The target is tRNA pseudouridine synthase B from Geobacteraceae, an enzyme that converts a uridine in tRNA to pseudouridine. The binding site combines two helical segments with neighboring strands and loops, and the binder is a helical minibinder of 85 residues.

The target sequence, which may be one domain of the protein: MVNGFLIIDKPVGLSSHDVVNRVRRILGTKKVGHTGTLDPFATGVLPVAVGEGTKAIQFLDEGQKEYLATIRLGVTTDTLDVTGTVLHECDATSIAQLSLLQSMSVLTGEISQLPPMYSAVKQGGQPLYKLARKGLEVERQPRRVLIHQFELLLFEPPVAEVRVLCSRGTYVRSLADDLGRLLGCGACLTTLRRSQSGPFRLDTACSLEQLADAVEQGRLAECLVTVEQALMHLQLCEVSIQELQPLRNGVLPRLSLVGTQPGLIQLRHERQLLAVAEMTADGQIELKRVFN

The starting binder: GRAEIDRLDAEEFAELQRQKEAEYEALLDDFIKIFAKAQVATGGEQAEMQKEFEEKFAKLQALRAEFREKFKEHREKFAELRRQQ

Here is the predicted structure of the unmutated complex.
């Protein structure tokens, strides 16, 4: 059984679920899940859990996200990207680079962001995406995000290529829309590519075709991040050989936690991950997941 | 007890968020006006717009620092209250 994570470079046009289904077919197993989503129009890093890796998704370092994006100034759409219906157009070829850089600097740092209507965010028990498909638009609640870096890579008006380093939950579509509103001309995304999701980067990613070739050639291990590797950010607690069977049965052993801080703890025996537990602020320990 | 502390923590946090959002929205409105003027500005108007931008941007950075400190003080207050329980 293959266990861990495959870092897939998602091609344009596939949903995250489409990628999972493709990986299931390539590997011949149904024990495959995704760790988060990318819009179908986007490309780039999509970590896919396999086998016991599916048990570890909730413990991944959610971390920062990095995106490369192309923004079209002077065009607004209902989806906030090029796949939507155009709502307004104007001439944005005279926007000065200084104005663009200044507006980008205003949007760098802590900002409030309105989620797109075409998103998985729920309000009133329904995803906004389902409401948008029905032609409904509702008042959305702003969400706080942190834009660590918002860098202009190339400006050929009315098109800007940018790099965005940001907190989880950031919608780059909304950031482009906010930029267009500040400039007074409107904007939407034309391309979006995730170059980093937490610890996972494009340089360790493989395409679905590369994965298929690797499986056919018996080289799957070269594409795989193990569960132990994926959870290296968690505090480590060594467990004795006598406590393996109780732990596998969900019985939390007495642990030596000297120097351990509140939060998630990985429980290992001789490099093998056995479980994840959580220590509360008052020192209580709760077993969260057992690995086989 | 602990439940009352948690309720008060959440209420004070929400009020700080509300205050921060209101002040940020006012500044964003100011930036929209500055950029609208900059699109049609000539000569000395451009220099005046640059000065206005710098003044508002300094206010934005000061606002971010102010609320970062307020949220830090909030966290420290409720961490102490919980230790006393």
């Amino acid at each position: 059984m293959v266990n861990g994570f495959l870092i897939i470079d998602k091609p344009v046009g596939l949903s995250s679920h489409d990628v999972v289904n493709r990986v299931r077919r390539i590997l011949g197993t149904k024990k495959v899940g995704h760790t988060g989503t990318l819009d179908p129009f986007a490309t780039g890093v999509l970590p896919v859990a396999v086998g016991e890796g599916t048990k570890a998704i909730q413990f991944l370092d959610e971390g920062q996200k990095e995106y490369l994006a192309t923004i079209r100034l002077g065009v607004t759409t209902d989806t906030l990207d090029v796949t939507g219906t155009v709502l307004h157009e104007c001439d944005a070829t005279s926007i000065a680079q200084l104005s663009l850089l200044q507006s980008m600097s205003v949007l760098t740092g802590e900002i409030s962001q309105l989620p797109p209507m075409y998103s998985a965010v729920k309000q009133g028990g329904q995803p906004l995406y389902k409401l948008a498909r029905k032609g409904l638009e509702v008042e959305r609640q702003p969400r706080r995000v942190l834009i660590h870096q918002f860098e202009l890579l190339l400006f050929e008006p009315p098109v800007a290529e940018v790099r965005v380093l940001c907190s989880r939950g950031t919608y780059v579509r909304s950031l482009a829309d906010d930029l267009g509103r500040l400039l007074g001309c409107g904007a939407c995304l034309t391309t979006l590519r995730r170059s980093q999701s937490g610890p996972f980067r494009l340089d360790t990613a493989c395409s679905l075709e590369q994965l298929a070739d690797a499986v056919e050639q018996g080289r799957l291990a070269e594409c795989l991040v193990t569960v132990e590797q994926a959870l290296m950010h968690l505090q480590l607690c060594e467990v004795s050989i006598q406590e393996l069977q109780p732990l596998r049965n969900g019985v939390l052993p007495r642990l030596s936690l000297v120097g351990t801080q509140p939060g998630l703890i990985q429980l290992r025996h001789e490099r093998q991950l056995l479980a994840v537990a959580e220590m509360t602020a008052d020192g209580q320990i709760e077993l969260k997941r057992v690995f086989n | 007890g602990r439940a009352e502390i948690d309720r008060l923590d959440a209420e004070e946090f929400a009020e700080l968020q509300r205050q921060k959002e209101a002040e940020y929205e006012a500044l964003l409105d100011d930036f929209i006006k500055i950029f609208a003027k900059a699109q049609v500005a000539t000569g000395g108007e451009q220099a005046e717009m640059q000065k206005e931008f710098e003044e508002k941007f300094a206010k934005l950075q000061a606002l971010r620092a102010e609320f970062r400190e307020k949220f830090k003080e909030h966290r420290e207050k409720f961490a102490e209250l919980r230790r006393q329980q």

Residues numbered above 100 here belong to the target, and all others to the binder. The target's helices offer the nonpolar Val106 and Leu182 alongside Gln102 and Arg181. The strands contribute Glu110, Ile111, Ser112, Arg143 and Arg144, while the loops add Thr108, Gly109, Leu114, Gln141 and Pro142.

All structures here are computed models, and all binding outcomes are predictions drawn from them, not measurements. Each mutant is compared with its parent, the best design up to that point.

The first mutant has histidine in place of Glu21, on the binder's first helix, and the result is a predicted gain in binding. Glutamate hydrogen-bonds to the target's Ser112. Histidine keeps that bond and also rests against Ser112, Leu114 and Pro142, so its advantage probably lies in pairing a polar nitrogen with a flat ring that can cover nonpolar surface. Nearby, Arg18 gains a hydrogen bond to Gln141, Lys20 packs against Arg144, and Tyr24 meets Ser112. This mutant becomes the parent.

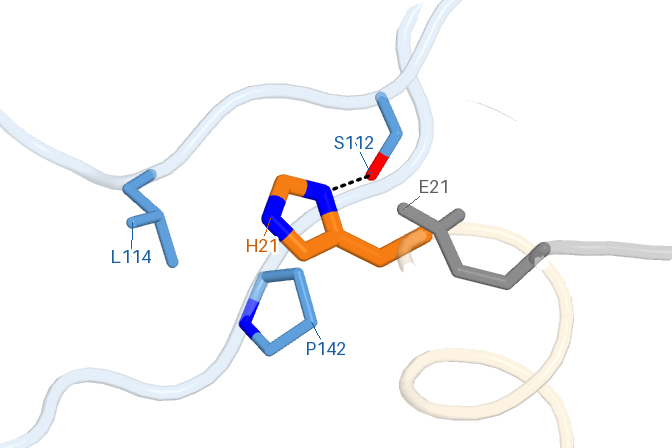
Histidine (orange) in place of Glu21 (gray), with the target's Ser112, Leu114 and Pro142 in blue. Throughout, dashed lines are the polar contacts of just the one model drawn; the text goes by what most predictions agree on, which may be fewer bonds.

Leucine in place of Arg64, on the second helix, is predicted to diminish binding sharply. In the parent, the arginine hydrogen-bonds to the target's backbone at Val106, Thr108 and Glu110 and lies against Gly109 and Glu110. Leucine is shorter and its side chain cannot donate a hydrogen bond, which may be why the model finds no reliable way to dock this mutant.

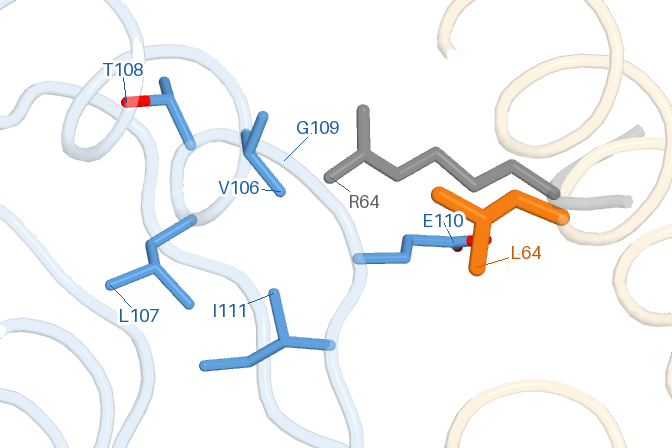
Leucine in place of Arg64, overlaid on the parent's pose beside target residues Val106 through Ile111.

With isoleucine in place of Phe31, on the first helix, the design is far less likely to bind, by the model. The phenylalanine ring sits against the target's Val106, whereas the mutant has no dependable bound arrangement. Both side chains are hydrophobic, so the difference presumably comes from shape: isoleucine branches close to the backbone and lacks the ring's reach and broad face.

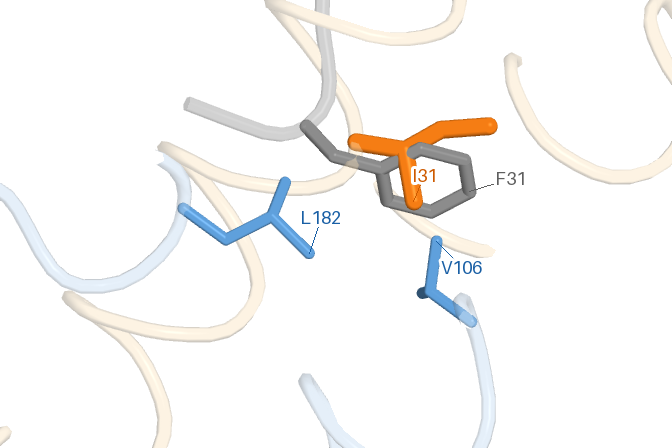
Isoleucine in place of Phe31, overlaid on the parent's pose with the target's Val106 and Leu182.

Histidine in place of Phe53, on the second helix, brings a large predicted loss. Phe53 contacts the target's Gln102 and Val106, and with histidine there the binder's placement becomes uncertain. Histidine retains a ring, but a smaller and more polar one, which is probably a poor cover for the valine's methyl groups.

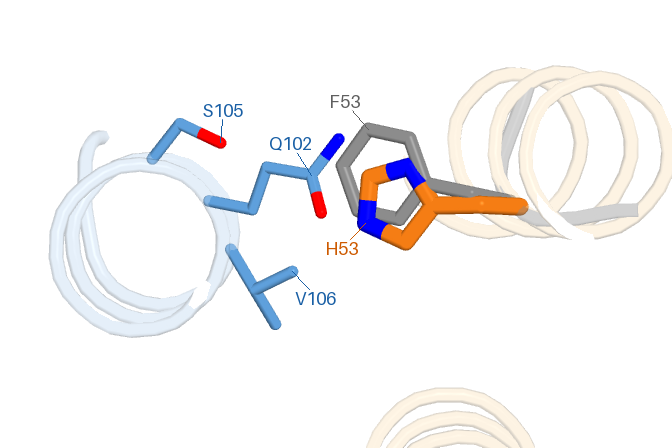
Histidine in place of Phe53, overlaid on the parent's pose with the target's Gln102, Ser105 and Val106.

Lysine in place of Arg68, farther along the second helix, leaves predicted binding about the same. The arginine forms a salt bridge with the target's Glu110, while lysine keeps the charge but finds no lasting partner. Meanwhile Lys20 comes to rest against Glu110 and is no longer close to the like-charged Arg144. Either the lost bridge is worth little or these adjustments offset it. The parent keeps Arg68.

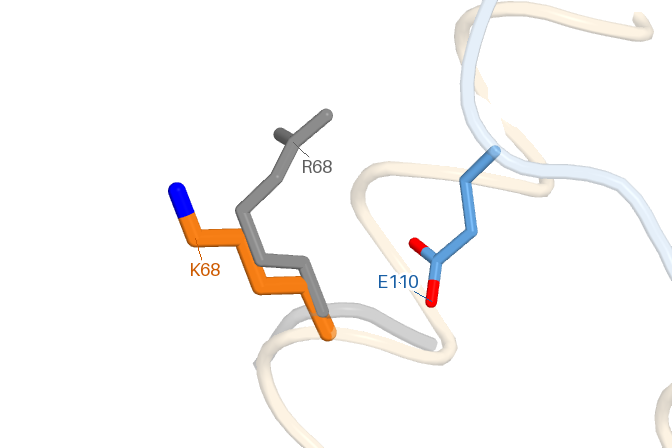
Lysine in place of Arg68, with the target's Glu110.

Tryptophan in place of Leu28, on the first helix, is predicted to diminish binding greatly. The leucine meets the target's Leu182, an ordinary pairing of aliphatic side chains. The mutant yields no trustworthy complex to inspect, but a reasonable inference is that the double ring is too bulky for the space. More hydrophobic surface helps only where there is room for it.

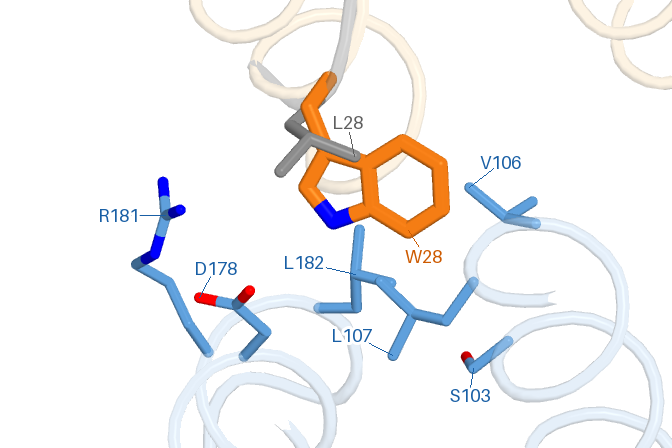
Tryptophan in place of Leu28, overlaid on the parent's pose with target residues including Val106, Leu107, Arg181 and Leu182.

One helical turn away, leucine in place of Ile32 gives a large predicted loss. Isoleucine lies against the target's Arg181 and Leu182, and the leucine mutant cannot be positioned with confidence. These two residues are isomers that differ in where the chain branches. The parent's contacts do not explain so large an effect, although a closely fitted surface is one possibility.

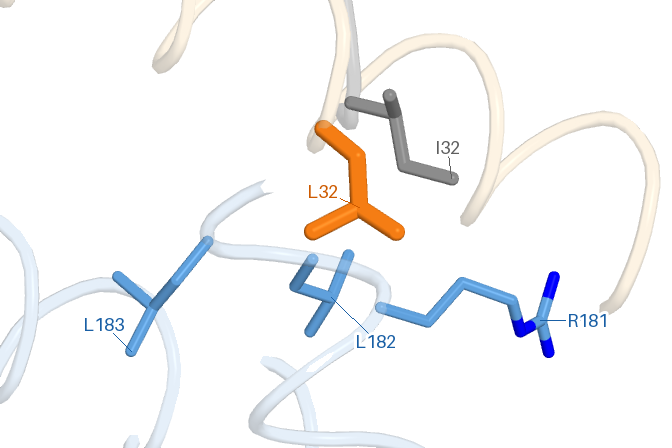
Leucine in place of Ile32, overlaid on the parent's pose with the target's Arg181, Leu182 and Leu183.

The mutant with asparagine in place of Leu28 is much less likely to bind, by the model. A polar amide replaces the hydrocarbon that touches the target's Leu182, and no convincing complex emerges. Burying an amide without hydrogen-bond partners is generally costly. Taken with the tryptophan result, this suggests that the position needs both nonpolar character and moderate size.

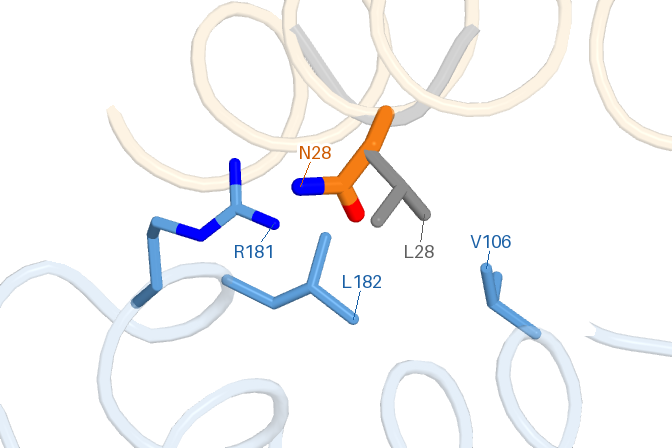
Asparagine in place of Leu28, overlaid on the parent's pose with the target's Val106, Arg181 and Leu182.

Aspartate in place of Glu25, on the first helix, produces a steep predicted loss. The parent's glutamate makes a salt bridge with the target's Arg181, while the mutant's position on the target is unresolved. Aspartate carries the same charge on a chain one methylene shorter, so it may fail to reach. It is also less favorable in a helix, which could add to the cost.

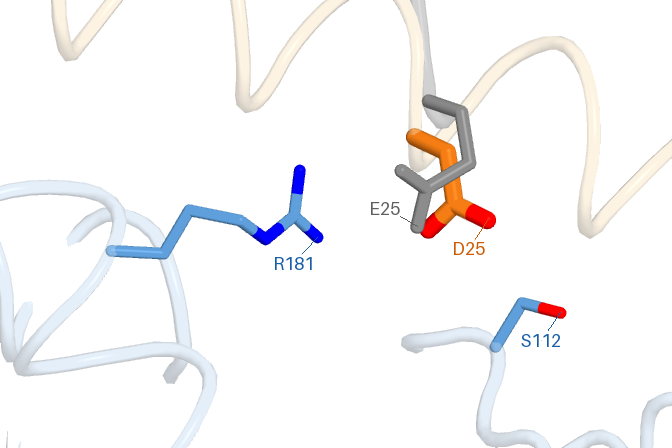
Aspartate in place of Glu25, overlaid on the parent's pose with the target's Ser112 and Arg181.

Tryptophan in place of Phe67, on the second helix, is predicted to diminish binding. Neither ring touches the target consistently, yet the hydrogen bond from the binder's Arg18 to the target's Gln141 disappears. The larger ring might alter how the binder's helices sit together, but the contacts offer no direct explanation.

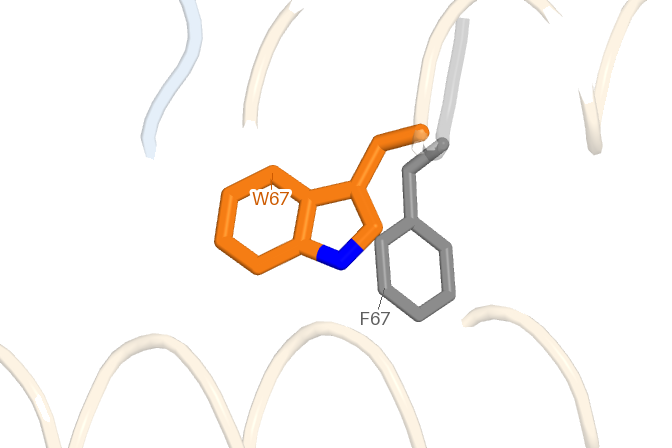
Tryptophan in place of Phe67, with no target residue near enough to be drawn.

For proline in place of Arg64, the predicted loss is large. The mutation removes the side chain that bonds to the target's backbone at Val106, Thr108 and Glu110, and the model cannot settle on a complex. Proline also lacks the backbone amide hydrogen that a helix relies on, so it may distort the binder. Since leucine also fares badly here, distortion need not be the main cause.

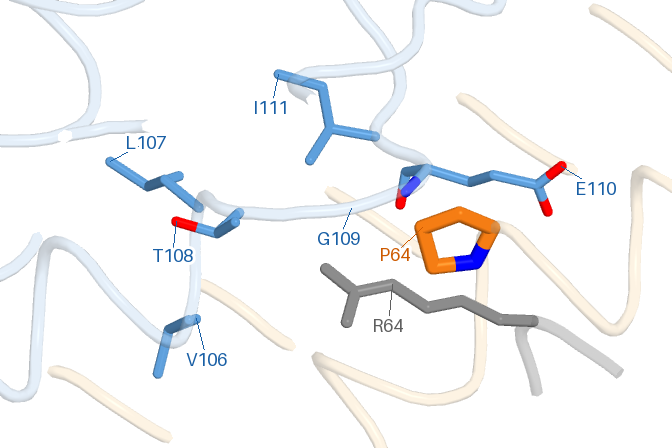
Proline in place of Arg64, overlaid on the parent's pose beside target residues Val106 through Ile111.

Tyrosine in place of Phe57, on the second helix, makes the design far less likely to bind, by the model. Phe57 presses against the target's Ser105 and Val106, and the mutant has no reliable docked position. Tyrosine adds only a hydroxyl at the tip of the ring. That group may lack room, or it may be shut away from water with nothing to bond to.

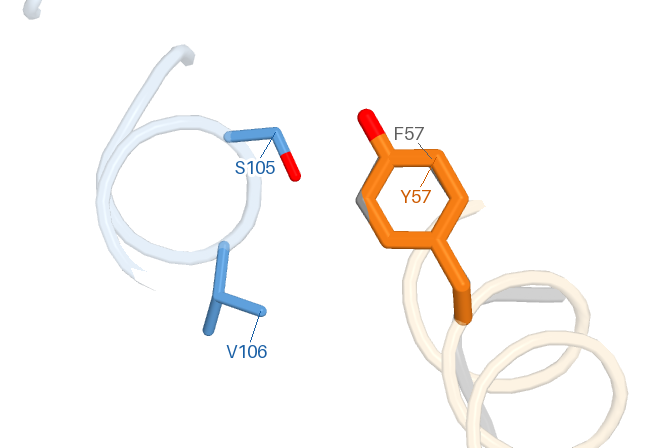
Tyrosine in place of Phe57, with the target's Ser105 and Val106.

Histidine in place of Tyr24, on the first helix, is predicted to boost binding. Tyrosine packs against the target's Ile111 and Ser112, while histidine only grazes them. Reduced contact does not itself account for a gain, though the smaller ring may let the helix sit more comfortably beside the strand. The mutant becomes the parent, carrying both His21 and His24.

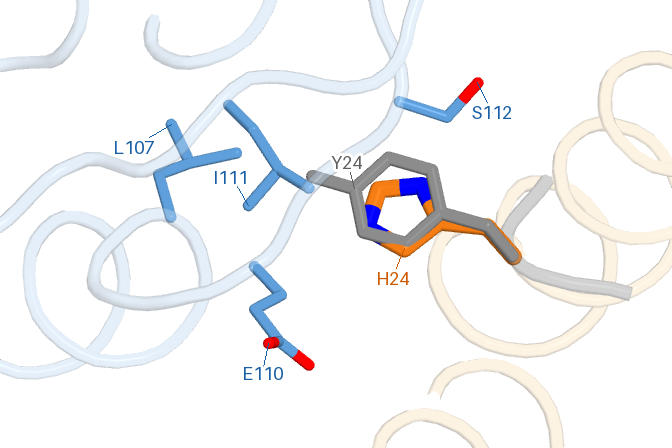
Histidine in place of Tyr24, with the target's Leu107, Glu110, Ile111 and Ser112.

Phenylalanine in place of Lys20, also on the first helix, yields a predicted gain. The lysine holds a positive charge near the target's positive Arg144. Phenylalanine is neutral and spreads its ring across Glu110, Ile111, Ser112 and Arg144. Even charged residues have hydrocarbon stretches to pack against, so relief of repulsion and added packing probably both contribute. Elsewhere, Gln17 now meets Arg143 and His24 settles against Ile111, while Leu28 loses touch with Leu182 and Phe57 with Ser105. Phe20 joins the two histidines in the new parent.

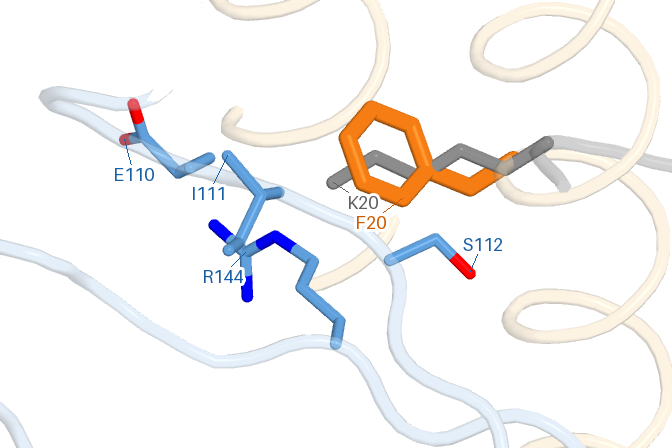
Phenylalanine in place of Lys20, with the target's Glu110, Ile111, Ser112 and Arg144.

Valine in place of Arg64 is predicted to diminish binding severely. In this parent the arginine still bonds to the target's backbone at Val106, Thr108 and Glu110, and with valine no credible complex forms in the model. Valine, leucine and proline all lack arginine's length and hydrogen-bond donors, which is the simplest reading of their shared outcome.

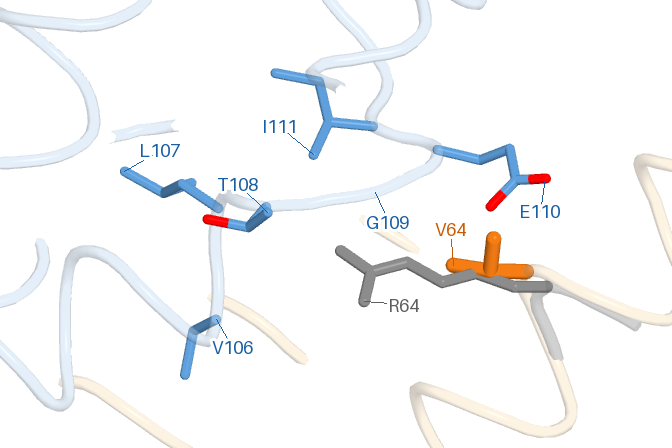
Valine in place of Arg64, overlaid on the parent's pose beside target residues Val106 through Ile111.

Serine in place of Phe31 results in a heavy predicted loss. The ring that covers the target's Val106 gives way to a small polar side chain, and the binder's placement is left in doubt. Because the hydrophobic isoleucine also does poorly, the size and shape of the ring appear to matter beyond its nonpolar character.

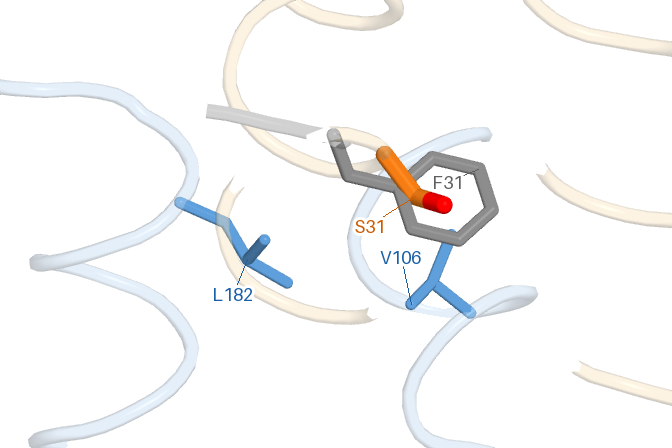
Serine in place of Phe31, overlaid on the parent's pose with the target's Val106 and Leu182.

The best design of the series has phenylalanine in place of Lys20, histidine in place of Glu21 and histidine in place of Tyr24. By the model, it is far more likely to bind than the starting binder, and its interface is predicted with confidence.

Its sequence: GRAEIDRLDAEEFAELQRQFHAEHEALLDDFIKIFAKAQVATGGEQAEMQKEFEEKFAKLQALRAEFREKFKEHREKFAELRRQQ

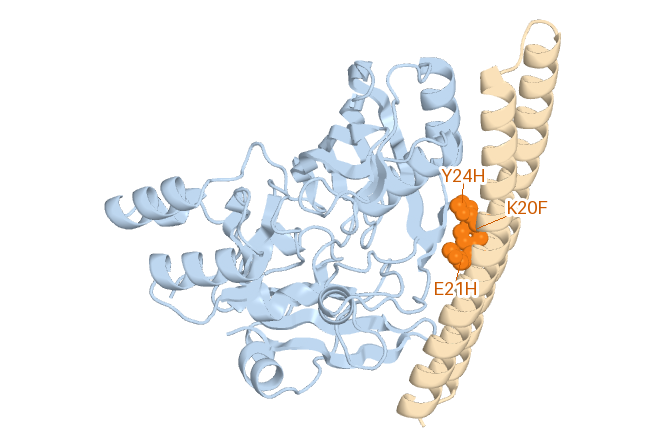
The whole final complex, with the target in pale blue, the binder in pale orange, and Phe20, His21 and His24 as orange spheres.

Against this target, the predictions favor a closely fitted nonpolar surface over the helical part of the site. The binder's Phe31, Phe35, Phe53, Phe57 and Leu60 gather around the target's Val106, and Ile32 covers Arg181 and Leu182. Phenylalanine is preferred to the alternatives tried at 31, 53 and 57, as are isoleucine at 32 and leucine at 28, although Leu28 no longer makes steady contact in the best design. Phe35 and Leu60 are untested.

Among the polar contacts, the predictions favor long side chains: Arg64 to hydrogen-bond to the target's backbone at Val106, Thr108 and Glu110, and Glu25 to pair with Arg181. Position 68 accepts lysine about as well as arginine. Along the target's strands, they favor rings, with phenylalanine at 20 beside Arg144, histidine at 21 to bond with Ser112 while covering Leu114 and Pro142, and the compact histidine at 24.

The modeled outcomes argue against a positive charge at binder position 20, polar groups in the cluster around the target's Val106, extra bulk at 28 or 67, and shorter side chains at 25 or 64. They also warn against assuming that a conservative mutation is safe, since a shifted branch, a missing methylene and an added hydroxyl each bring a large predicted loss at this interface.